User: The target is a lipocalin-like domain-containing protein from Flavobacteriaceae, possibly just one domain of it. Its sequence is: MKKYFLSVFSLVLLLAACSTDGDDNNEANDASSLVGTWAMTDVRFDDDPNNTSLNLADEIVDALVMENCFLVNFTFNADGTASADNKVNYLEVNAGPNGLDVPCPTQSDIESTLWSLNGNQLTFINDNQEEETITIQLDGNTLIIAGEDIDANNYTGAEVVFTKQ

The starting design is an 80-residue minibinder: QKKESPKAQLPMALFLKDNFKRSGKTKEEKFEIILAILKREFDSFEEALEFLEENEEIFIEIFGNKESYNEFKEIFRRSQ

Structure prediction before any mutation:
Amino acid sequence: MKKYFLSVFSLVLLLAACSTDGDDNNEANDASSLVGTWAMTDVRFDDDPNNTSLNLADEIVDALVMENCFLVNFTFNADGTASADNKVNYLEVNAGPNGLDVPCPTQSDIESTLWSLNGNQLTFINDNQEEETITIQLDGNTLIIAGEDIDANNYTGAEVVFTKQ
Amino acid sequence: QKKESPKAQLPMALFLKDNFKRSGKTKEEKFEIILAILKREFDSFEEALEFLEENEEIFIEIFGNKESYNEFKEIFRRSQ
Repeated sequence: MKKYFLSVFSLVLLLAACSTDGDDNNEANDASSLVGTWAMTDVRFDDDPNNTSLNLADEIVDALVMENCFLVNFTFNADGTASADNKVNYLEVNAGPNGLDVPCPTQSDIESTLWSLNGNQLTFINDNQEEETITIQLDGNTLIIAGEDIDANNYTGAEVVFTKQ
Repeated sequence: QKKESPKAQLPMALFLKDNFKRSGKTKEEKFEIILAILKREFDSFEEALEFLEENEEIFIEIFGNKESYNEFKEIFRRSQ
């Protein structure tokens, strides 16, 4: 089974074959809107006030963000290349004198791919060397990706929020 | 199709499993960390116990066997 804990964006190469049919340059959110570096700043779940198992993950992300530690970062370049920098596999949750101690990881899994954006449809080459297209929400400095695109069996109703750096 | 979130299929339990797999912690270290997490994240013993039991297979894998899982539950029960 595929692992979907924030790995939905193991972006694996596609040449952004520039479409000669013209839509790449005329989109409301063309490549310039997504170009940049985006850090994961929040993981939101649908309104289920009794889901206490998610509080720890959100607390860890929030605490690390307060220390300028961003577990997942995507960089989209104007030349059609993209990269992902993912520290999640290197988190250590420890017991410490004041409860939990979760240091910012110094190691990352780094992956590279190609990307293209058509409207709100982001296309990249996945780990199987196949094109994959997902729907994103892009609004200024906020990028949101649905949890169902991460793992529909486990994360339907969640949103992963990225902030432009 | 969208449906009520069945909860993100135990992301805390799955996170702990993956983290402990990479970190090489001993059984005793896992007991200490998980005890601290349960006391932090749940308002009551009953809620924490329900979480452990709803995720029994994952915690058996974390602790290595059912005997260690049961040992942890007894330690948790006594810590109340």

Where does it sit?

Expert: Its first two helices lie against a loop-rich surface that includes target Phe45, a helical stretch around Leu56, and the loop from Asn89 to Leu100. All structures and binding effects here are computed predictions, not laboratory measurements.

User: Is the binder's Lys7Arg mutant predicted to bind more or less avidly than the starting design?

Expert: About equally avidly, so the start remains the incumbent. Lys7, in helix 1, only grazes target Asn154, and arginine keeps the positive charge without finding a lasting partner.

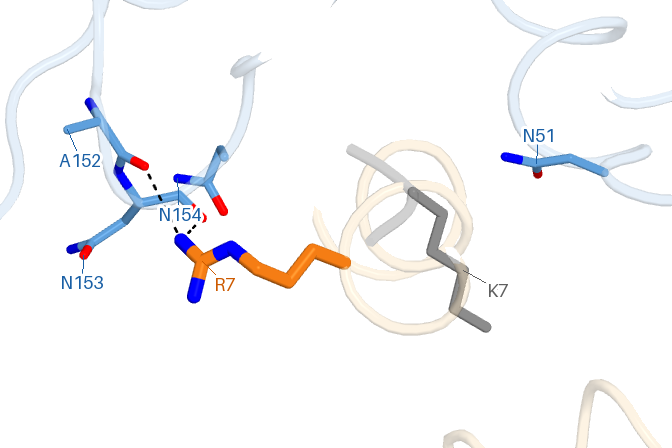
Lys7Arg near target Asn51, Asn153 and Asn154, with the old side chain gray, the new one orange and target residues blue. In every panel, a dashed line is a polar contact in that particular model; the text counts only contacts that most of the models share.

User: Is predicted binding diminished by Gln9Asp?

Expert: No, it is about the same, and the incumbent stays. This helix 1 glutamine has no persistent contact, whereas aspartate hydrogen-bonds to target Thr52. The binder shifts, bringing its Pro11 against target Ser53 and Asn154 but taking its Ile37 off target Leu56, so gains and losses may cancel.

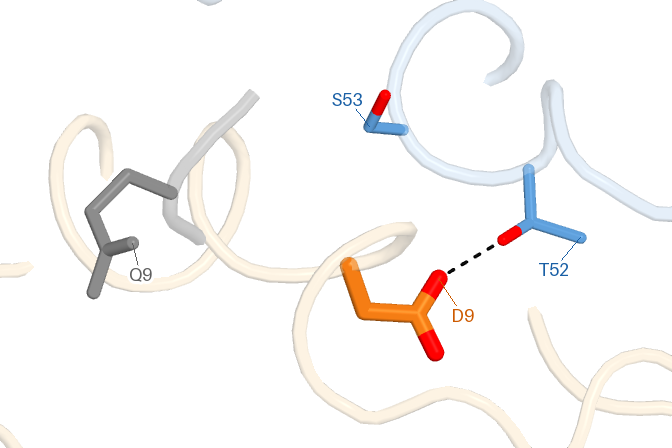
Gln9Asp beside target Thr52 and Ser53, with the old binder overlaid on the new pose.

User: Is the target expected to be bound less tightly after Arg22Met?

Expert: No, about as tightly, and methionine is not kept. Arg22, in helix 1, rests on target Asn89 and hydrogen-bonds to its backbone; methionine does neither. As the binder moves, its Phe15 and Asn19 lose contacts around target Leu91, while its Phe20 settles on target Ile60, Leu91 and Val93, perhaps compensating.

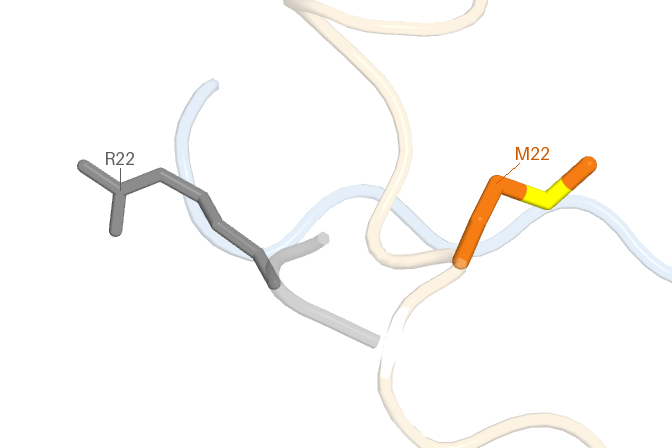
Arg22Met, with the old binder overlaid on the new pose and no target residue near enough to draw.

User: How does Ile33Asp affect the modelled bound state?

Expert: It is destabilised, so the incumbent stands. Ile33, in helix 2, packs against target Val93, Asn94 and Ala95, whereas the mutant cannot be placed with confidence. A charged carboxylate is probably costly to bury against this partly nonpolar patch.

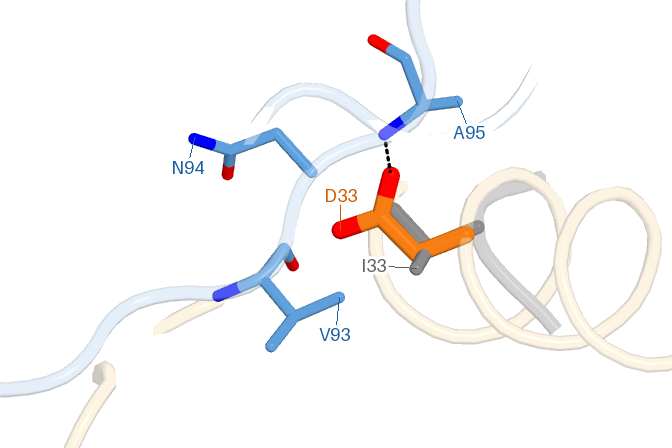
Ile33Asp with target Val93, Asn94 and Ala95.

User: Does Glu32Lys make predicted binding more or less avid?

Expert: Neither, appreciably, and it is left out. Both side chains merely brush target Ala95 from helix 2, although a shift brings binder Ala36 onto target Gly99. Charge seems to matter little at this edge.

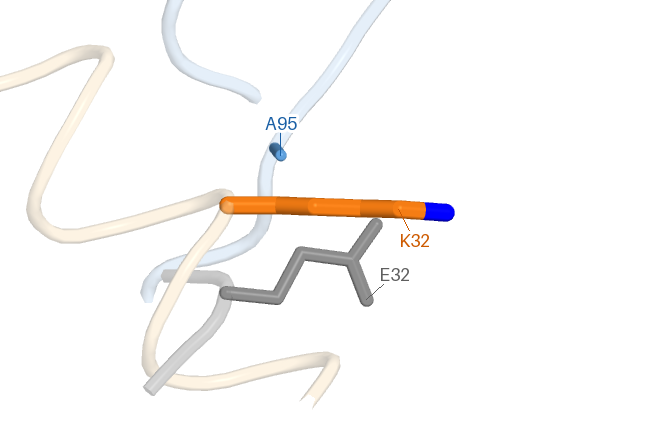
Glu32Lys beside target Ala95.

User: Does Phe15Tyr diminish computed binding?

Expert: No, it is essentially undiminished, and the incumbent stays. Phe15, in helix 1, lies on target Ile60, Leu91 and Val93. In a shifted pose, tyrosine lies on Leu56, Ala57 and Ile60, and binder Arg22 stops packing on target Asn89. Either ring apparently finds enough hydrophobic surface.

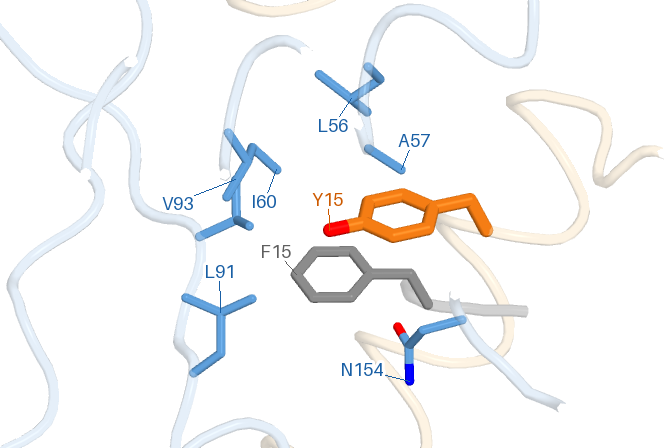
Phe15Tyr among target Leu56, Ala57, Ile60, Leu91 and Val93.

User: Is the predicted hold less tight after Gln9Arg?

Expert: No, about equally tight, so glutamine remains. Arginine reaches target Leu54 as the binder shifts, where glutamine has no steady partner. With neutral, acidic and basic residues faring alike, position 9 looks permissive.

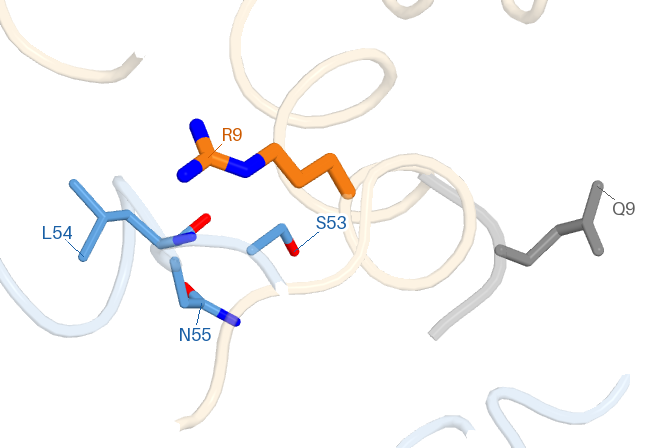
Gln9Arg near target Ser53, Leu54 and Asn55, with the old binder overlaid on the new pose.

User: What is the predicted impact of Asn19Pro on the bound state?

Expert: It is destabilised, and the mutation is dropped. Asn19 hydrogen-bonds to the backbone of target Leu91; with proline, no reliable pose emerges. The Arg22Met mutant loses that bond without harm, so the likelier cause is proline, which lacks a backbone NH, disrupting helix 1.

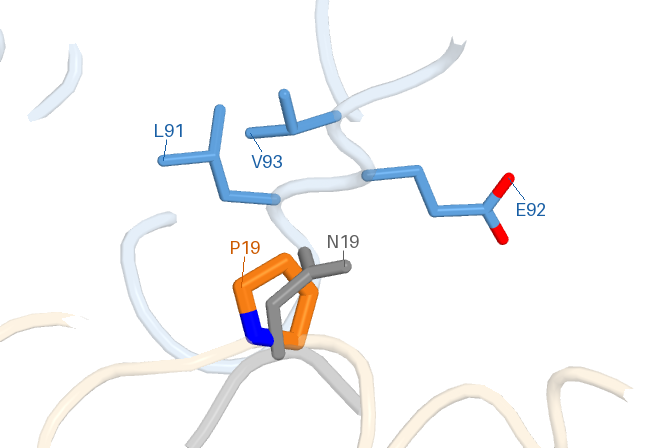
Asn19Pro with target Leu91, Glu92 and Val93.

User: Is the Pro11His mutant expected to bind more or less avidly than the incumbent?

Expert: Far more avidly, and it becomes the incumbent. Pro11, in helix 1, hardly reaches target Tyr155. Histidine packs on both Phe45 and Tyr155 and hydrogen-bonds to the backbone of Asn154. The pose shifts, putting binder Lys7 on target Phe45, and binder Glu4 on target Leu54 and near the like-charged Glu59. A flat, polar ring plausibly suits these aromatic neighbours, and removing proline may also steady the helix.

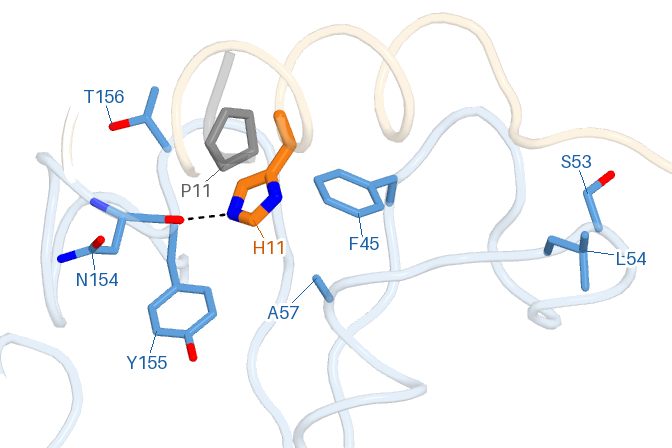
Pro11His among target Phe45, Asn154 and Tyr155.

User: Is modelled binding diminished by Ser23Thr?

Expert: No, it is much the same, and the Pro11His incumbent stays. Both residues rest on target Glu92 from helix 1. Binder Asn19 and Arg22 gain hydrogen bonds to the target backbone, while binder Ile37 leaves target Leu56, among other exchanges. The extra methyl group brings no evident net benefit.

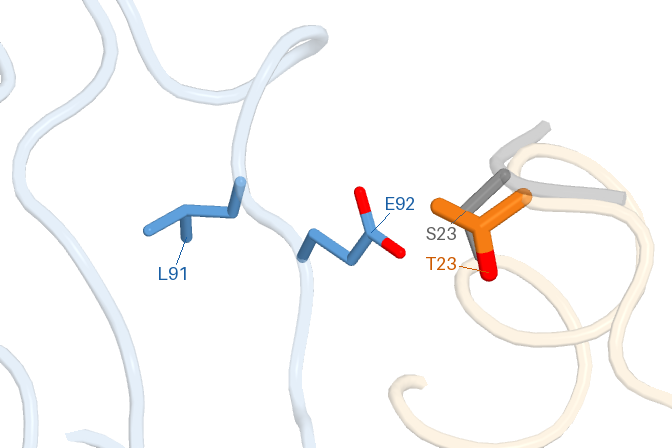
Ser23Thr beside target Leu91 and Glu92.

User: Will the target be held less tightly after Ala36Val, by prediction?

Expert: No, more tightly, and valine joins His11 in the incumbent. From helix 2, alanine scarcely meets target Gly99 and Leu100, whereas valine packs on both. Its two additional methyl groups probably fill a small gap against that loop.

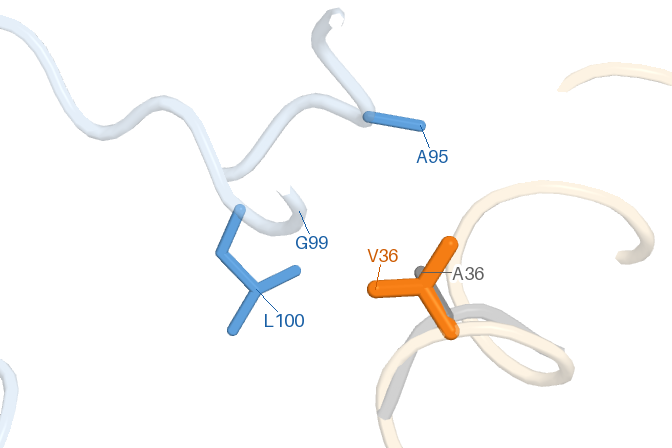
Ala36Val near target Ala95, Gly99 and Leu100.

User: What does Ile33Val do to the computed bound state?

Expert: It is practically unaltered, so isoleucine stays. Valine keeps the packing on target Val93, Asn94 and Ala95, though binder Ser23 leaves target Glu92. Taken with the aspartate mutant, this suggests that nonpolar character matters more here than exact size.

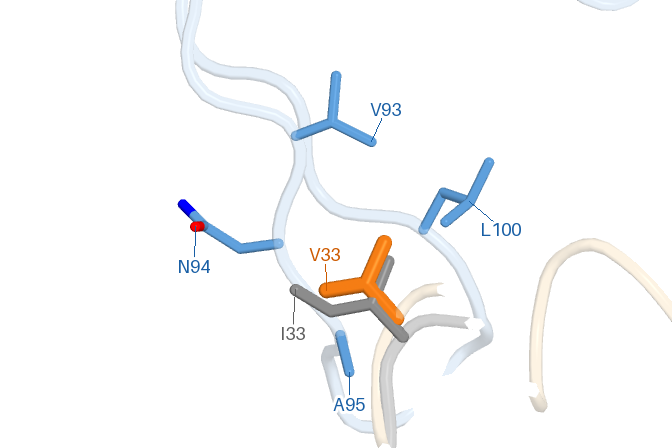
Ile33Val with target Val93, Asn94, Ala95 and Leu100.

User: Is Ala8Leu predicted to bind more or less avidly?

Expert: Far less avidly, so the incumbent holds. Ala8, in helix 1, sits against target Phe45. Leucine touches Asn55 as well, but the binder shifts. Its Phe15 gains target Leu56, while its Lys2 and Lys3 lose target Ser53 and its Glu4 loses Asn55. The bulkier side chain probably pries the binder's N-terminus away.

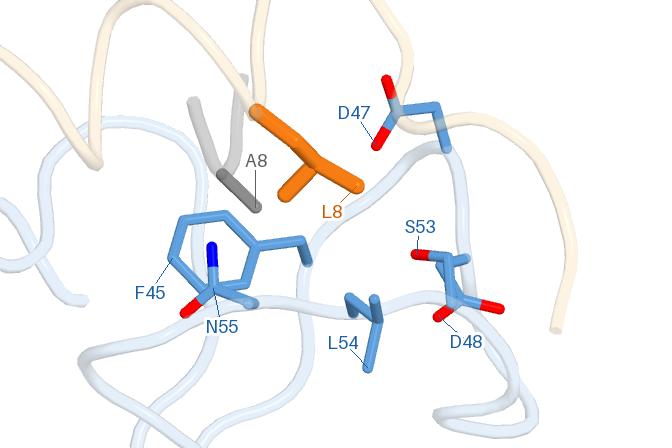
Ala8Leu among target Phe45, Asp47, Ser53, Leu54 and Asn55.

User: Does Phe20Trp diminish expected binding?

Expert: Yes, greatly, and it is not adopted. Either ring only skims target Val93 from helix 1. Farther off, binder Ala8 gains target Asn55, while binder Lys2 loses target Ser53 and binder Glu4 loses Asn55 and its hydrogen bond to the Leu56 backbone. The local contacts do not explain so large a drop.

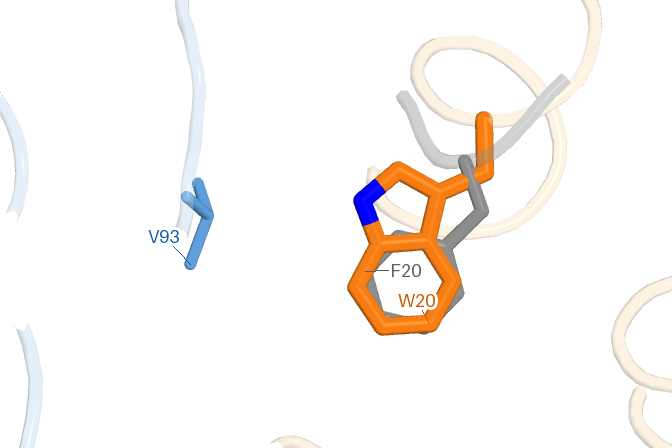
Phe20Trp beside target Val93.

User: Is modelled binding less tight after Glu4Pro?

Expert: No, tighter, making this the incumbent. Glu4, in the loop before helix 1, packs on target Leu54 and Asn55 and hydrogen-bonds to the Leu56 backbone, but lies near the negative Glu59. Proline keeps only the Leu54 contact, and binder Lys3 loses a backbone hydrogen bond to target Ser53. Relieved repulsion and a stiffer loop may outweigh those losses.

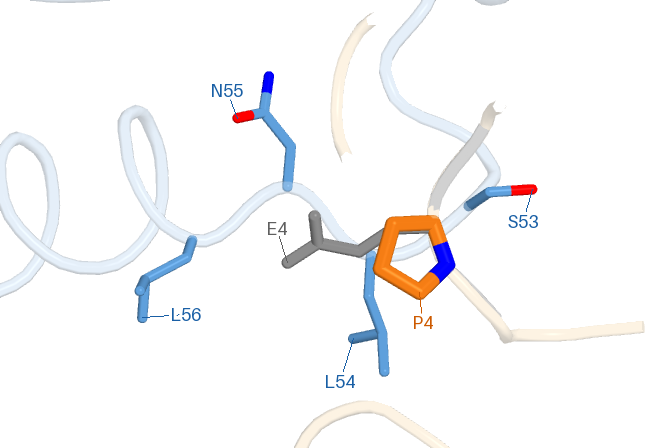
Glu4Pro near target Ser53, Leu54, Asn55 and Leu56.

User: Which design is best overall?

Expert: The one carrying Glu4Pro + Pro11His + Ala36Val. It is predicted to bind far better than the start, with a confidently modelled interface: QKKPSPKAQLHMALFLKDNFKRSGKTKEEKFEIILVILKREFDSFEEALEFLEENEEIFIEIFGNKESYNEFKEIFRRSQ

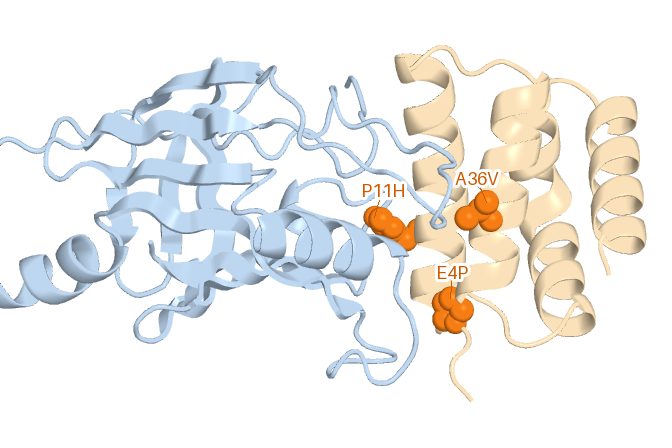
The whole final complex, with the target pale blue, the binder pale orange and side chains that differ from the start as orange spheres.

User: What does this target want from a binder?

Expert: The predictions favor close, largely nonpolar packing from both helices. On helix 1, that means a small residue at 8 against target Phe45, histidine at 11 against Phe45 and Tyr155, and an aromatic ring at 15 on the patch around Ile60. On helix 2, they favor isoleucine or valine at 33 against target Val93 to Ala95, and valine at 36 against Gly99 and Leu100. Ahead of helix 1, proline at 4 suits target Leu54.

Binder Met12 and Ile37 also cover target Leu56, and binder Arg40 forms a salt bridge with target Glu59, though no mutant tests them. Binder positions 7, 9, 22, 23 and 32 tolerate the substitutions tried. The predictions argue against leucine's bulk at 8, proline at 19, tryptophan at 20, a negative charge at 33 and, more tentatively, an acidic residue at 4 near target Glu59.